Interviewer: The target is a STAS domain-containing protein from Streptomyces, possibly just one domain of it: MRVSGDLDMHHADEVRSALLGAIAGAPPATEVIIDLTYSSFCDSSGLNALLTARQWAMESGHPLRLGAPSHQMLRLMEITDTVGLFAIGPVPQDREPEV

The starting design is a 92-residue minibinder: PEELEKMSREELLELIEKKLREQKKFFKEIREGGKGSASLEDWERLIGKNDEIHIVLTTFLRKFSKEPDSQEVYEKTLRRAFKPILEFLRRN

Predicted complex (target, then binder):
């Protein structure tokens, strides 16, 4: 699932709801990837939305991974000591419709 | 919101400390009442306490961002606000 725009207190509720919907709609036991490529700013409300999605994915049995967090997002996670809670990895590219 | 805009730097700092103490007290109540499992309701309430702190902190930075100590207050407050959240998650 791709996040566009800022992860801040003005958008956090929207992003949280979209993330929870994506997790609920994912096929059982599939990995959910939060694509942050187009999101450059995050505040503590945005981080709380990511942590809430993490808790829901765990409860639902879905592995969860962050893709392409910005340097600012990584700095926030370092300040809050939350970086270890997330799996961070590559964003899948749109390559093949079948495989 | 409007009341936060009227508050002095000193009043906002005191409110931040008050909110941090309320969050710590609430986390202690969850810890002592827990049976080794955390509810999503407890998580939502803990996050709500964190968001209250963030609202006050954002107002503080908006009003006093040019003062050199403000960034240090911001970072210290963030660490303190997320400490109970980390402990809650590690108990799972």
């Amino acid at each position: 699932m791709r996040v566009s725009g800022d992860l801040d207190m003005h958008h956090a509720d929207e992003v949280r709801s979209a993330l929870l919907g994506a997790i609920a709609g994912a096929p059982p036991a599939t990995e959910v990837i939060i694509d942050l490529t187009y999101s450059s700013f995050c505040d503590s409300s945005g981080l709380n939305a990511l942590l809430t999605a993490r808790q829901w994915a765990m409860e639902s049995g879905h592995p969860l991974r962050l893709g392409a967090p910005s340097h600012q997002m990584l700095r926030l996670m370092e300040i809050t000591d939350t970086v270890g809670l997330f799996a961070i990895g590559p964003v899948p590219q749109d390559r093949e419709p079948e495989v | 919101p409007e009341e936060l805009e009227k508050m002095s730097r000193e009043e906002l700092l005191e409110l931040i400390e008050k909110k941090l103490r309320e969050q710590k007290k609430f986390f202690k109540e969850i810890r002592e009442g827990g049976k080794g499992s955390a509810s999503l309701e407890d998580w939502e309430r803990l996050i709500g306490k964190n968001d209250e702190i963030h609202i006050v902190l954002t107002t503080f930075l908006r009003k006093f961002s040019k003062e050199p100590d403000s960034q240090e207050v911001y970072e210290k407050t963030l660490r303190r606000a997320f400490k109970p959240i980390l402990e809650f998650l590690r108990r799972n």

Where do they meet?

Designer: Binder helices 3 and 4 lie against a mostly helical target surface, including nonpolar Leu47, Leu51, Ile79 and Leu85 and polar Ser44, Asn48 and Gln55. All structures and changes in binding here are computed, not measured.

Interviewer: What do Leu86Val and Asn92Gln do to the binder?

Designer: Leu86, in helix 4, rests on target Asp81, Thr82 and Leu85, while loop residue Asn92 has no lasting partner. Computed binding goes up, and both mutations carry forward. Valine keeps Thr82 and Leu85 but leaves Asp81, and glutamine grazes target Gln55 and Met58. Withdrawing a greasy group from a charge may help, though either mutation could be responsible.

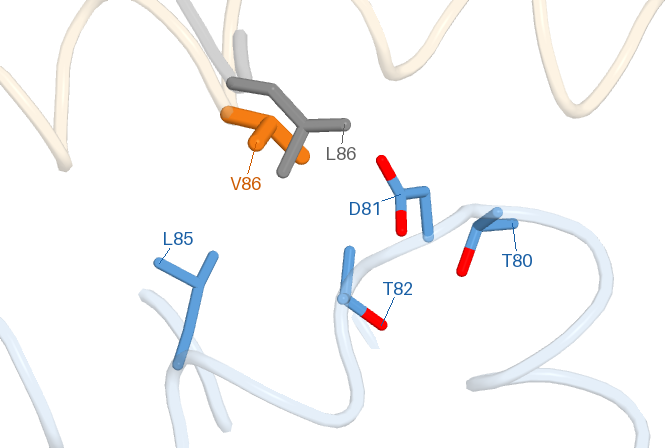
Leu86Val near target Asp81, Thr82 and Leu85, with the old side chain gray, the new one orange and target residues blue. The close-ups each come from a single predicted structure, whose polar contacts are dashed; the text counts only contacts that most of the models share.

Interviewer: What about Asp51Glu, Arg79Tyr and Val86Tyr?

Designer: Asp51, in helix 3, hydrogen-bonds to target Asn48. Arg79, in helix 4, lies against target Ile79 and bonds to its backbone, and Val86 touches Thr82 and Leu85. This mutant is expected to be a weaker binder. Glutamate adds a bond to target Ser45, but Tyr79 trades Ile79 for Asp81 and Tyr86 loses Thr82. The rings may fit poorly.

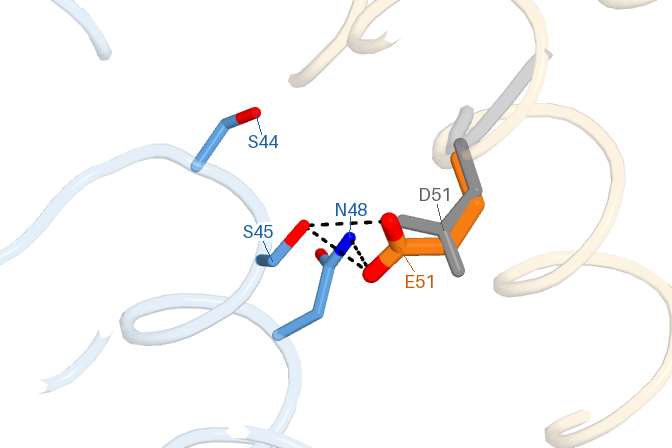
Asp51Glu beside target Ser44, Ser45 and Asn48.

Interviewer: And Asp51Ala, Ile55Arg and Leu78Phe?

Designer: Asp51 has its Asn48 bond, Ile55 in helix 3 brushes target Met9, and Leu78 in helix 4 meets target Ile79. The combination is predicted to be harmful. Neither Ala51 nor Arg55 holds a contact, and phenylalanine shifts to target Ser44, Leu76 and Thr80. Losing the hydrogen bond is one plausible cost.

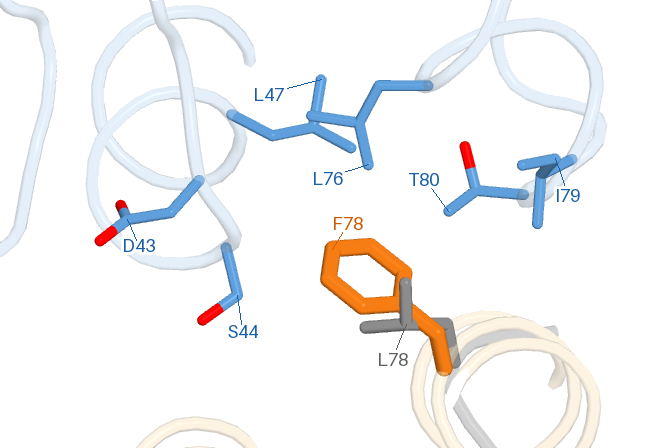
Leu78Phe among target Ser44, Leu76, Ile79 and Thr80.

Interviewer: How does Asp51Leu fare with Leu89Trp?

Designer: Asp51 bonds to Asn48, and Leu89, late in helix 4, leans on target Leu85. Computed binding goes down. Tryptophan adds target Gln55, but Leu51 only skims Ser45. Its side chain cannot hydrogen-bond, which may outweigh the added packing.

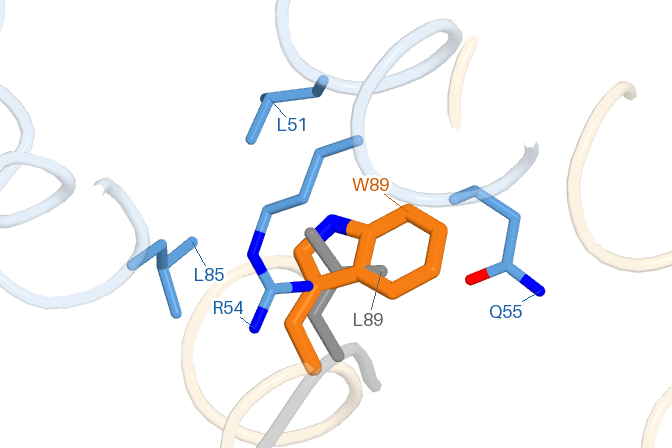
Leu89Trp near target Leu51, Gln55 and Leu85.

Interviewer: Suppose we combine Ile47Leu, Asp51Glu and Phe82Leu?

Designer: Ile47, in helix 3, and Asp51 both meet target Asn48. Phe82, in helix 4, spans target Ser44, Leu47, Asn48, Leu51 and Thr80. The mutant comes out behind in the prediction. Glutamate keeps the bond, the leucine at 47 moves to target Thr52, and Leu82 retains only Thr80. I suspect leucine cannot fill the space the ring occupied.

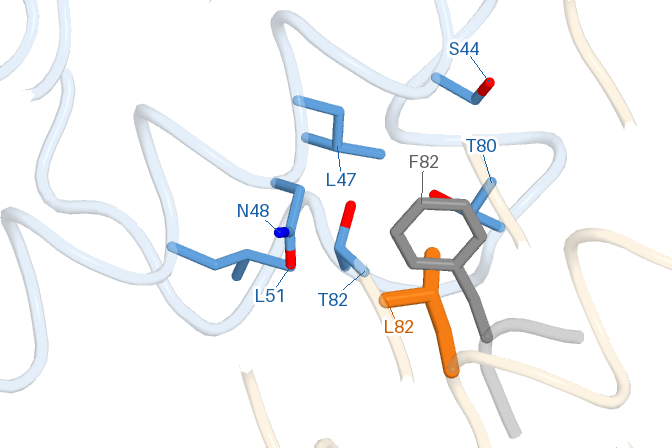
Phe82Leu with target Ser44, Leu47, Asn48, Leu51 and Thr80.

Interviewer: What happens with Trp43Phe and His54Ser?

Designer: Both are in helix 3. Trp43 covers target Leu51 and Thr52, hydrogen-bonding to the latter, and His54 touches target Asp43 and bonds to Ser44. The pair is expected to help and joins the best design so far. Phenylalanine gives up the bond but keeps the packing and reaches Gln55, while serine still bonds to Ser44. Binder Asn50 and Asp51 now press against Asn48, and binder Thr58 against Met9, so smaller side chains may let the helix settle closer.

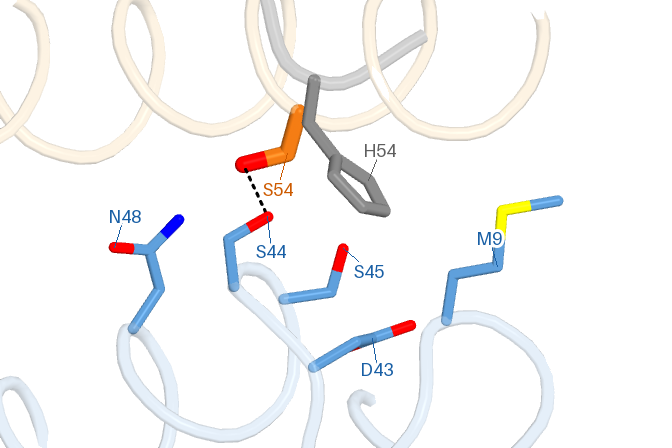
His54Ser beside target Asp43, Ser44 and Asn48.

Interviewer: Where do Leu78Tyr and Leu89Arg lead?

Designer: Leu78 now sits against target Leu76, Ile79 and Thr80, and Leu89 against Gln55 and Leu85. Computed binding goes down sharply. No reliable bound arrangement emerges, so there are no new contacts to read. Both mutations bring larger, more polar groups to largely nonpolar spots, which could explain it.

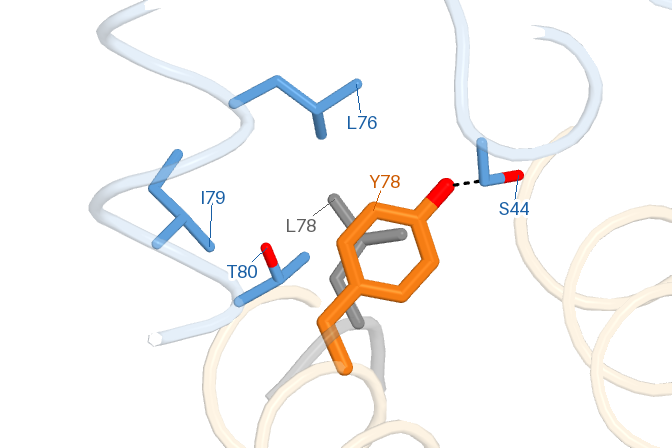
Leu78Tyr with target Leu76, Ile79 and Thr80.

Interviewer: And Leu78Met with Ile85Glu?

Designer: Leu78 has those same partners, while Ile85, in helix 4, lightly touches target Asn48 and Leu51. These mutations are expected to hurt. Methionine exchanges Ile79 for Ser44, and glutamate remains at the fringe. Losing the Ile79 packing or putting a charge near Leu51 might be the cost.

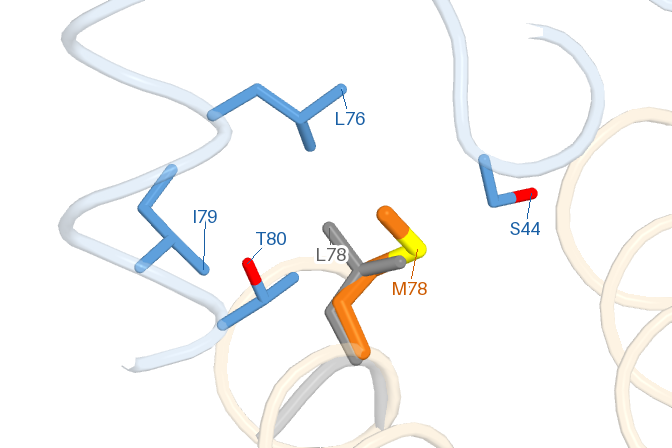
Leu78Met among target Ser44, Leu76, Ile79 and Thr80.

Interviewer: What of Phe43Leu, Thr58Val and Arg90Val?

Designer: Phe43 covers target Leu51, Thr52 and Gln55. Thr58, in helix 3, touches Met9, and Arg90, in helix 4, grazes Asp81 and Leu85. The prediction puts this mutant behind. Leucine keeps only Gln55, Val58 loses Met9, and Val90 loses Asp81. Packing on target Asn48 also thins, suggesting that helix 3 sits less snugly.

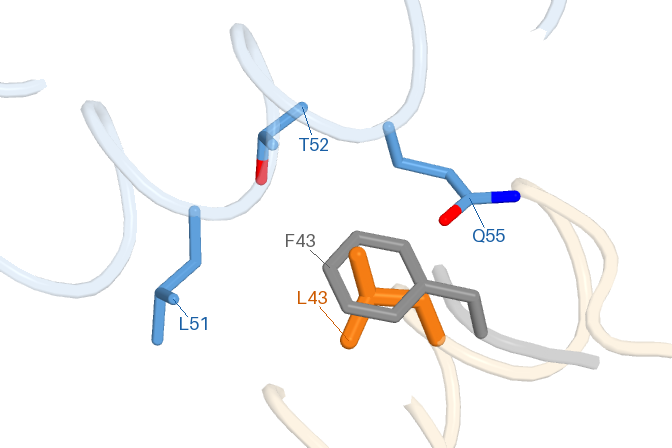
Phe43Leu beside target Leu51, Thr52 and Gln55.

Interviewer: What does Thr58Ile do alone?

Designer: Thr58 rests on target Met9. Computed binding is about level, so threonine stays. Isoleucine keeps Met9 and adds target Asp43, but a hydrocarbon touching a charged residue may offer little.

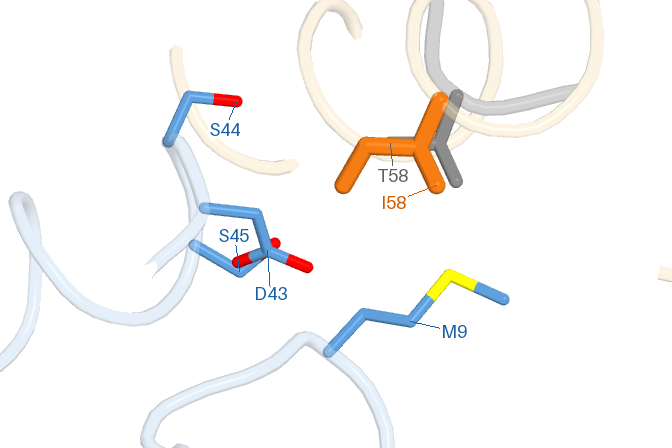
Thr58Ile near target Met9 and Asp43.

Interviewer: How about Ala38Tyr and Glu75Phe?

Designer: Ala38, in a loop, has no regular partner, and Glu75, in helix 4, touches target Ile79. The pair is predicted to be harmless, with no gain, and is dropped. Tyrosine finds no partner and phenylalanine meets the same Ile79, so the rings seem to add little.

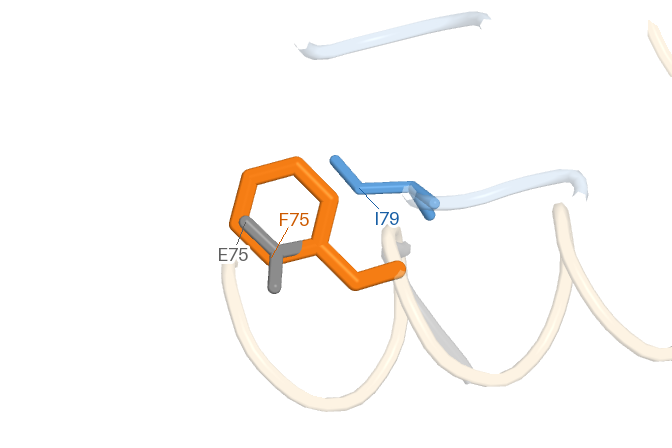
Glu75Phe beside target Ile79.

Interviewer: And Arg79Lys?

Designer: Binder Arg79 lies along target Ile79. Computed binding hardly moves, and arginine remains. Lysine packs there too and bonds to the backbone, so either long, positive side chain appears to serve.

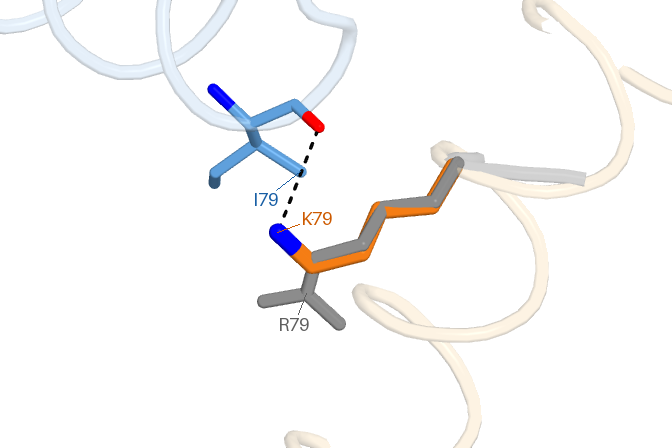
Arg79Lys beside target Ile79.

Interviewer: What does Leu89Ile change?

Designer: Leu89 contacts target Gln55 and Leu85. The mutant is expected to be a stronger binder and becomes the best design so far. Isoleucine has the same partners, so the contacts don't explain the gain. Its different branching may simply fit better.

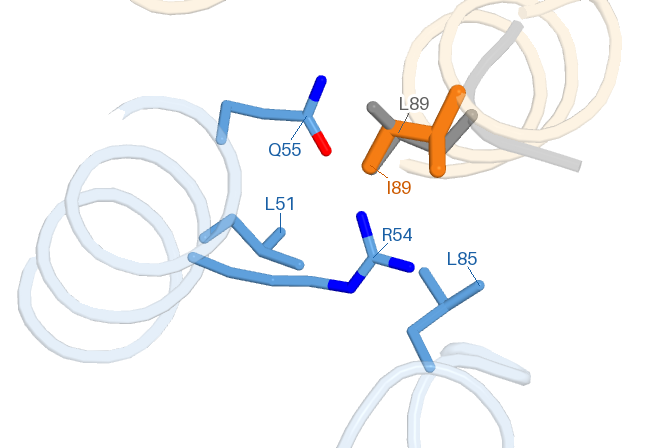
Leu89Ile near target Gln55 and Leu85.

Interviewer: What follows from Ile47Phe and Leu78Arg?

Designer: Ile47 meets target Asn48, and Leu78 meets Leu76 and Ile79. This mutant comes out far behind in the prediction, and the binder can no longer be placed with confidence. A charge against that greasy patch is a likely problem, though the ring at 47 could also crowd the interface.

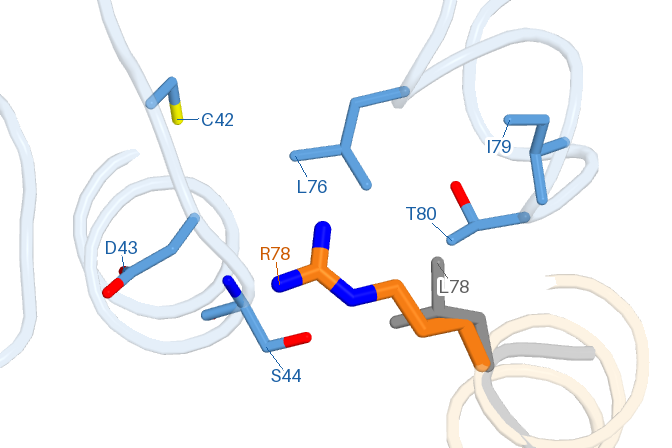
Leu78Arg with target Leu76, Ile79 and Thr80.

Interviewer: And Ile55Val, Thr58Ile and Glu75Arg together?

Designer: At this point Ile55 only brushes target Met9, Thr58 brushes Asp43, and Glu75 lies against Ile79. The set is predicted to be helpful and is kept. Val55 and Ile58 both nestle against Met9, Ile58 also meets Asp43, and Arg75 just skims Ile79. Joint packing around the methionine may help, or the charge reversal may. Thr58Ile alone made no real difference earlier.

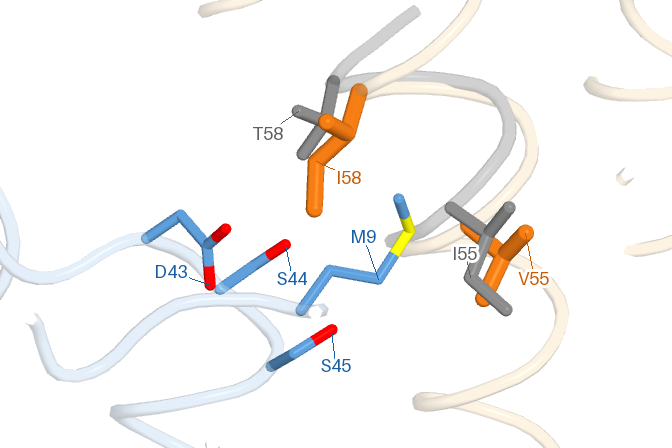
Thr58Ile and Ile55Val near target Met9 and Asp43.

Interviewer: What about Pro1Ser?

Designer: Pro1 begins the binder chain and makes no stable contact. Computed binding goes up, and serine is retained. It makes no stable contact either, so the interface offers no explanation.

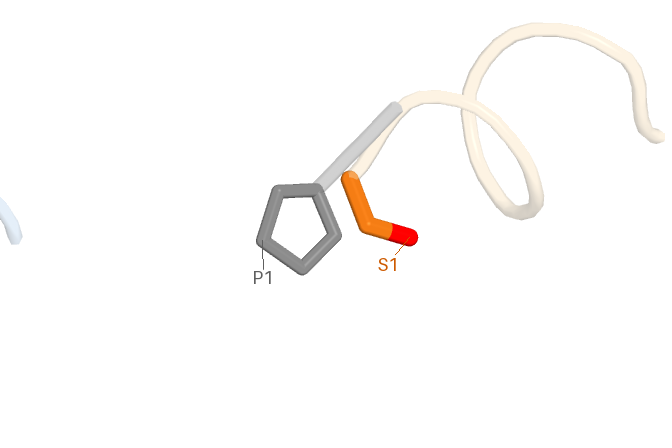
Pro1Ser, with no target residue close enough to be drawn.

Interviewer: Which design is best overall?

Designer: That one, carrying Pro1Ser, Trp43Phe, His54Ser, Ile55Val, Thr58Ile, Glu75Arg, Leu86Val, Leu89Ile and Asn92Gln. It is expected to be a much stronger binder than the start, with a confidently modelled interface.

Its sequence is: SEELEKMSREELLELIEKKLREQKKFFKEIREGGKGSASLEDFERLIGKNDEISVVLITFLRKFSKEPDSQEVYRKTLRRAFKPIVEFIRRQ

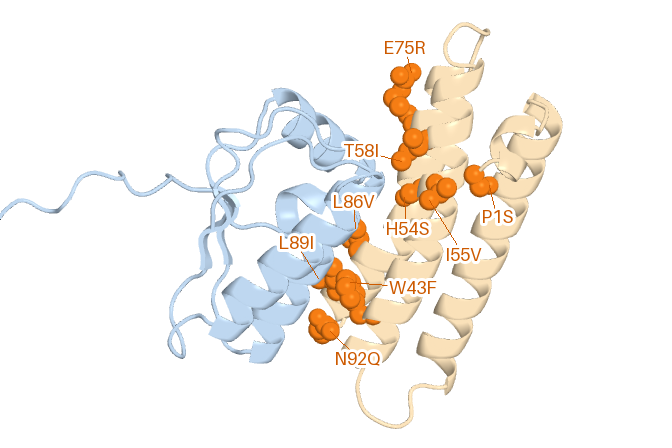
The final complex, with the target pale blue, the binder pale orange and side chains that differ from the start as orange spheres.

Interviewer: So what does this target want from a binder?

Designer: The predictions favor a nonpolar core of well-matched size. That means binder Phe82 over target Leu47 and Leu51, Phe43 over Leu51 and Thr52, Leu78 against Leu76 and Ile79, and Ile89 on Leu85. Binder Val55 and Ile58 cover target Met9.

They also favor short polar side chains along helix 3, with Asn50 and Asp51 bonding to target Asn48, and Ser54 to Ser44. Arginine or lysine suits binder position 79. At the edge, binder Arg90 forms a salt bridge with target Asp81, and Gln92 bonds to Gln55.

The predictions argue against replacing Asp51 or Leu78, shrinking either phenylalanine to leucine, or putting bulk or charge at 89. Those warnings come from combined mutations, so blame for any single position remains an inference.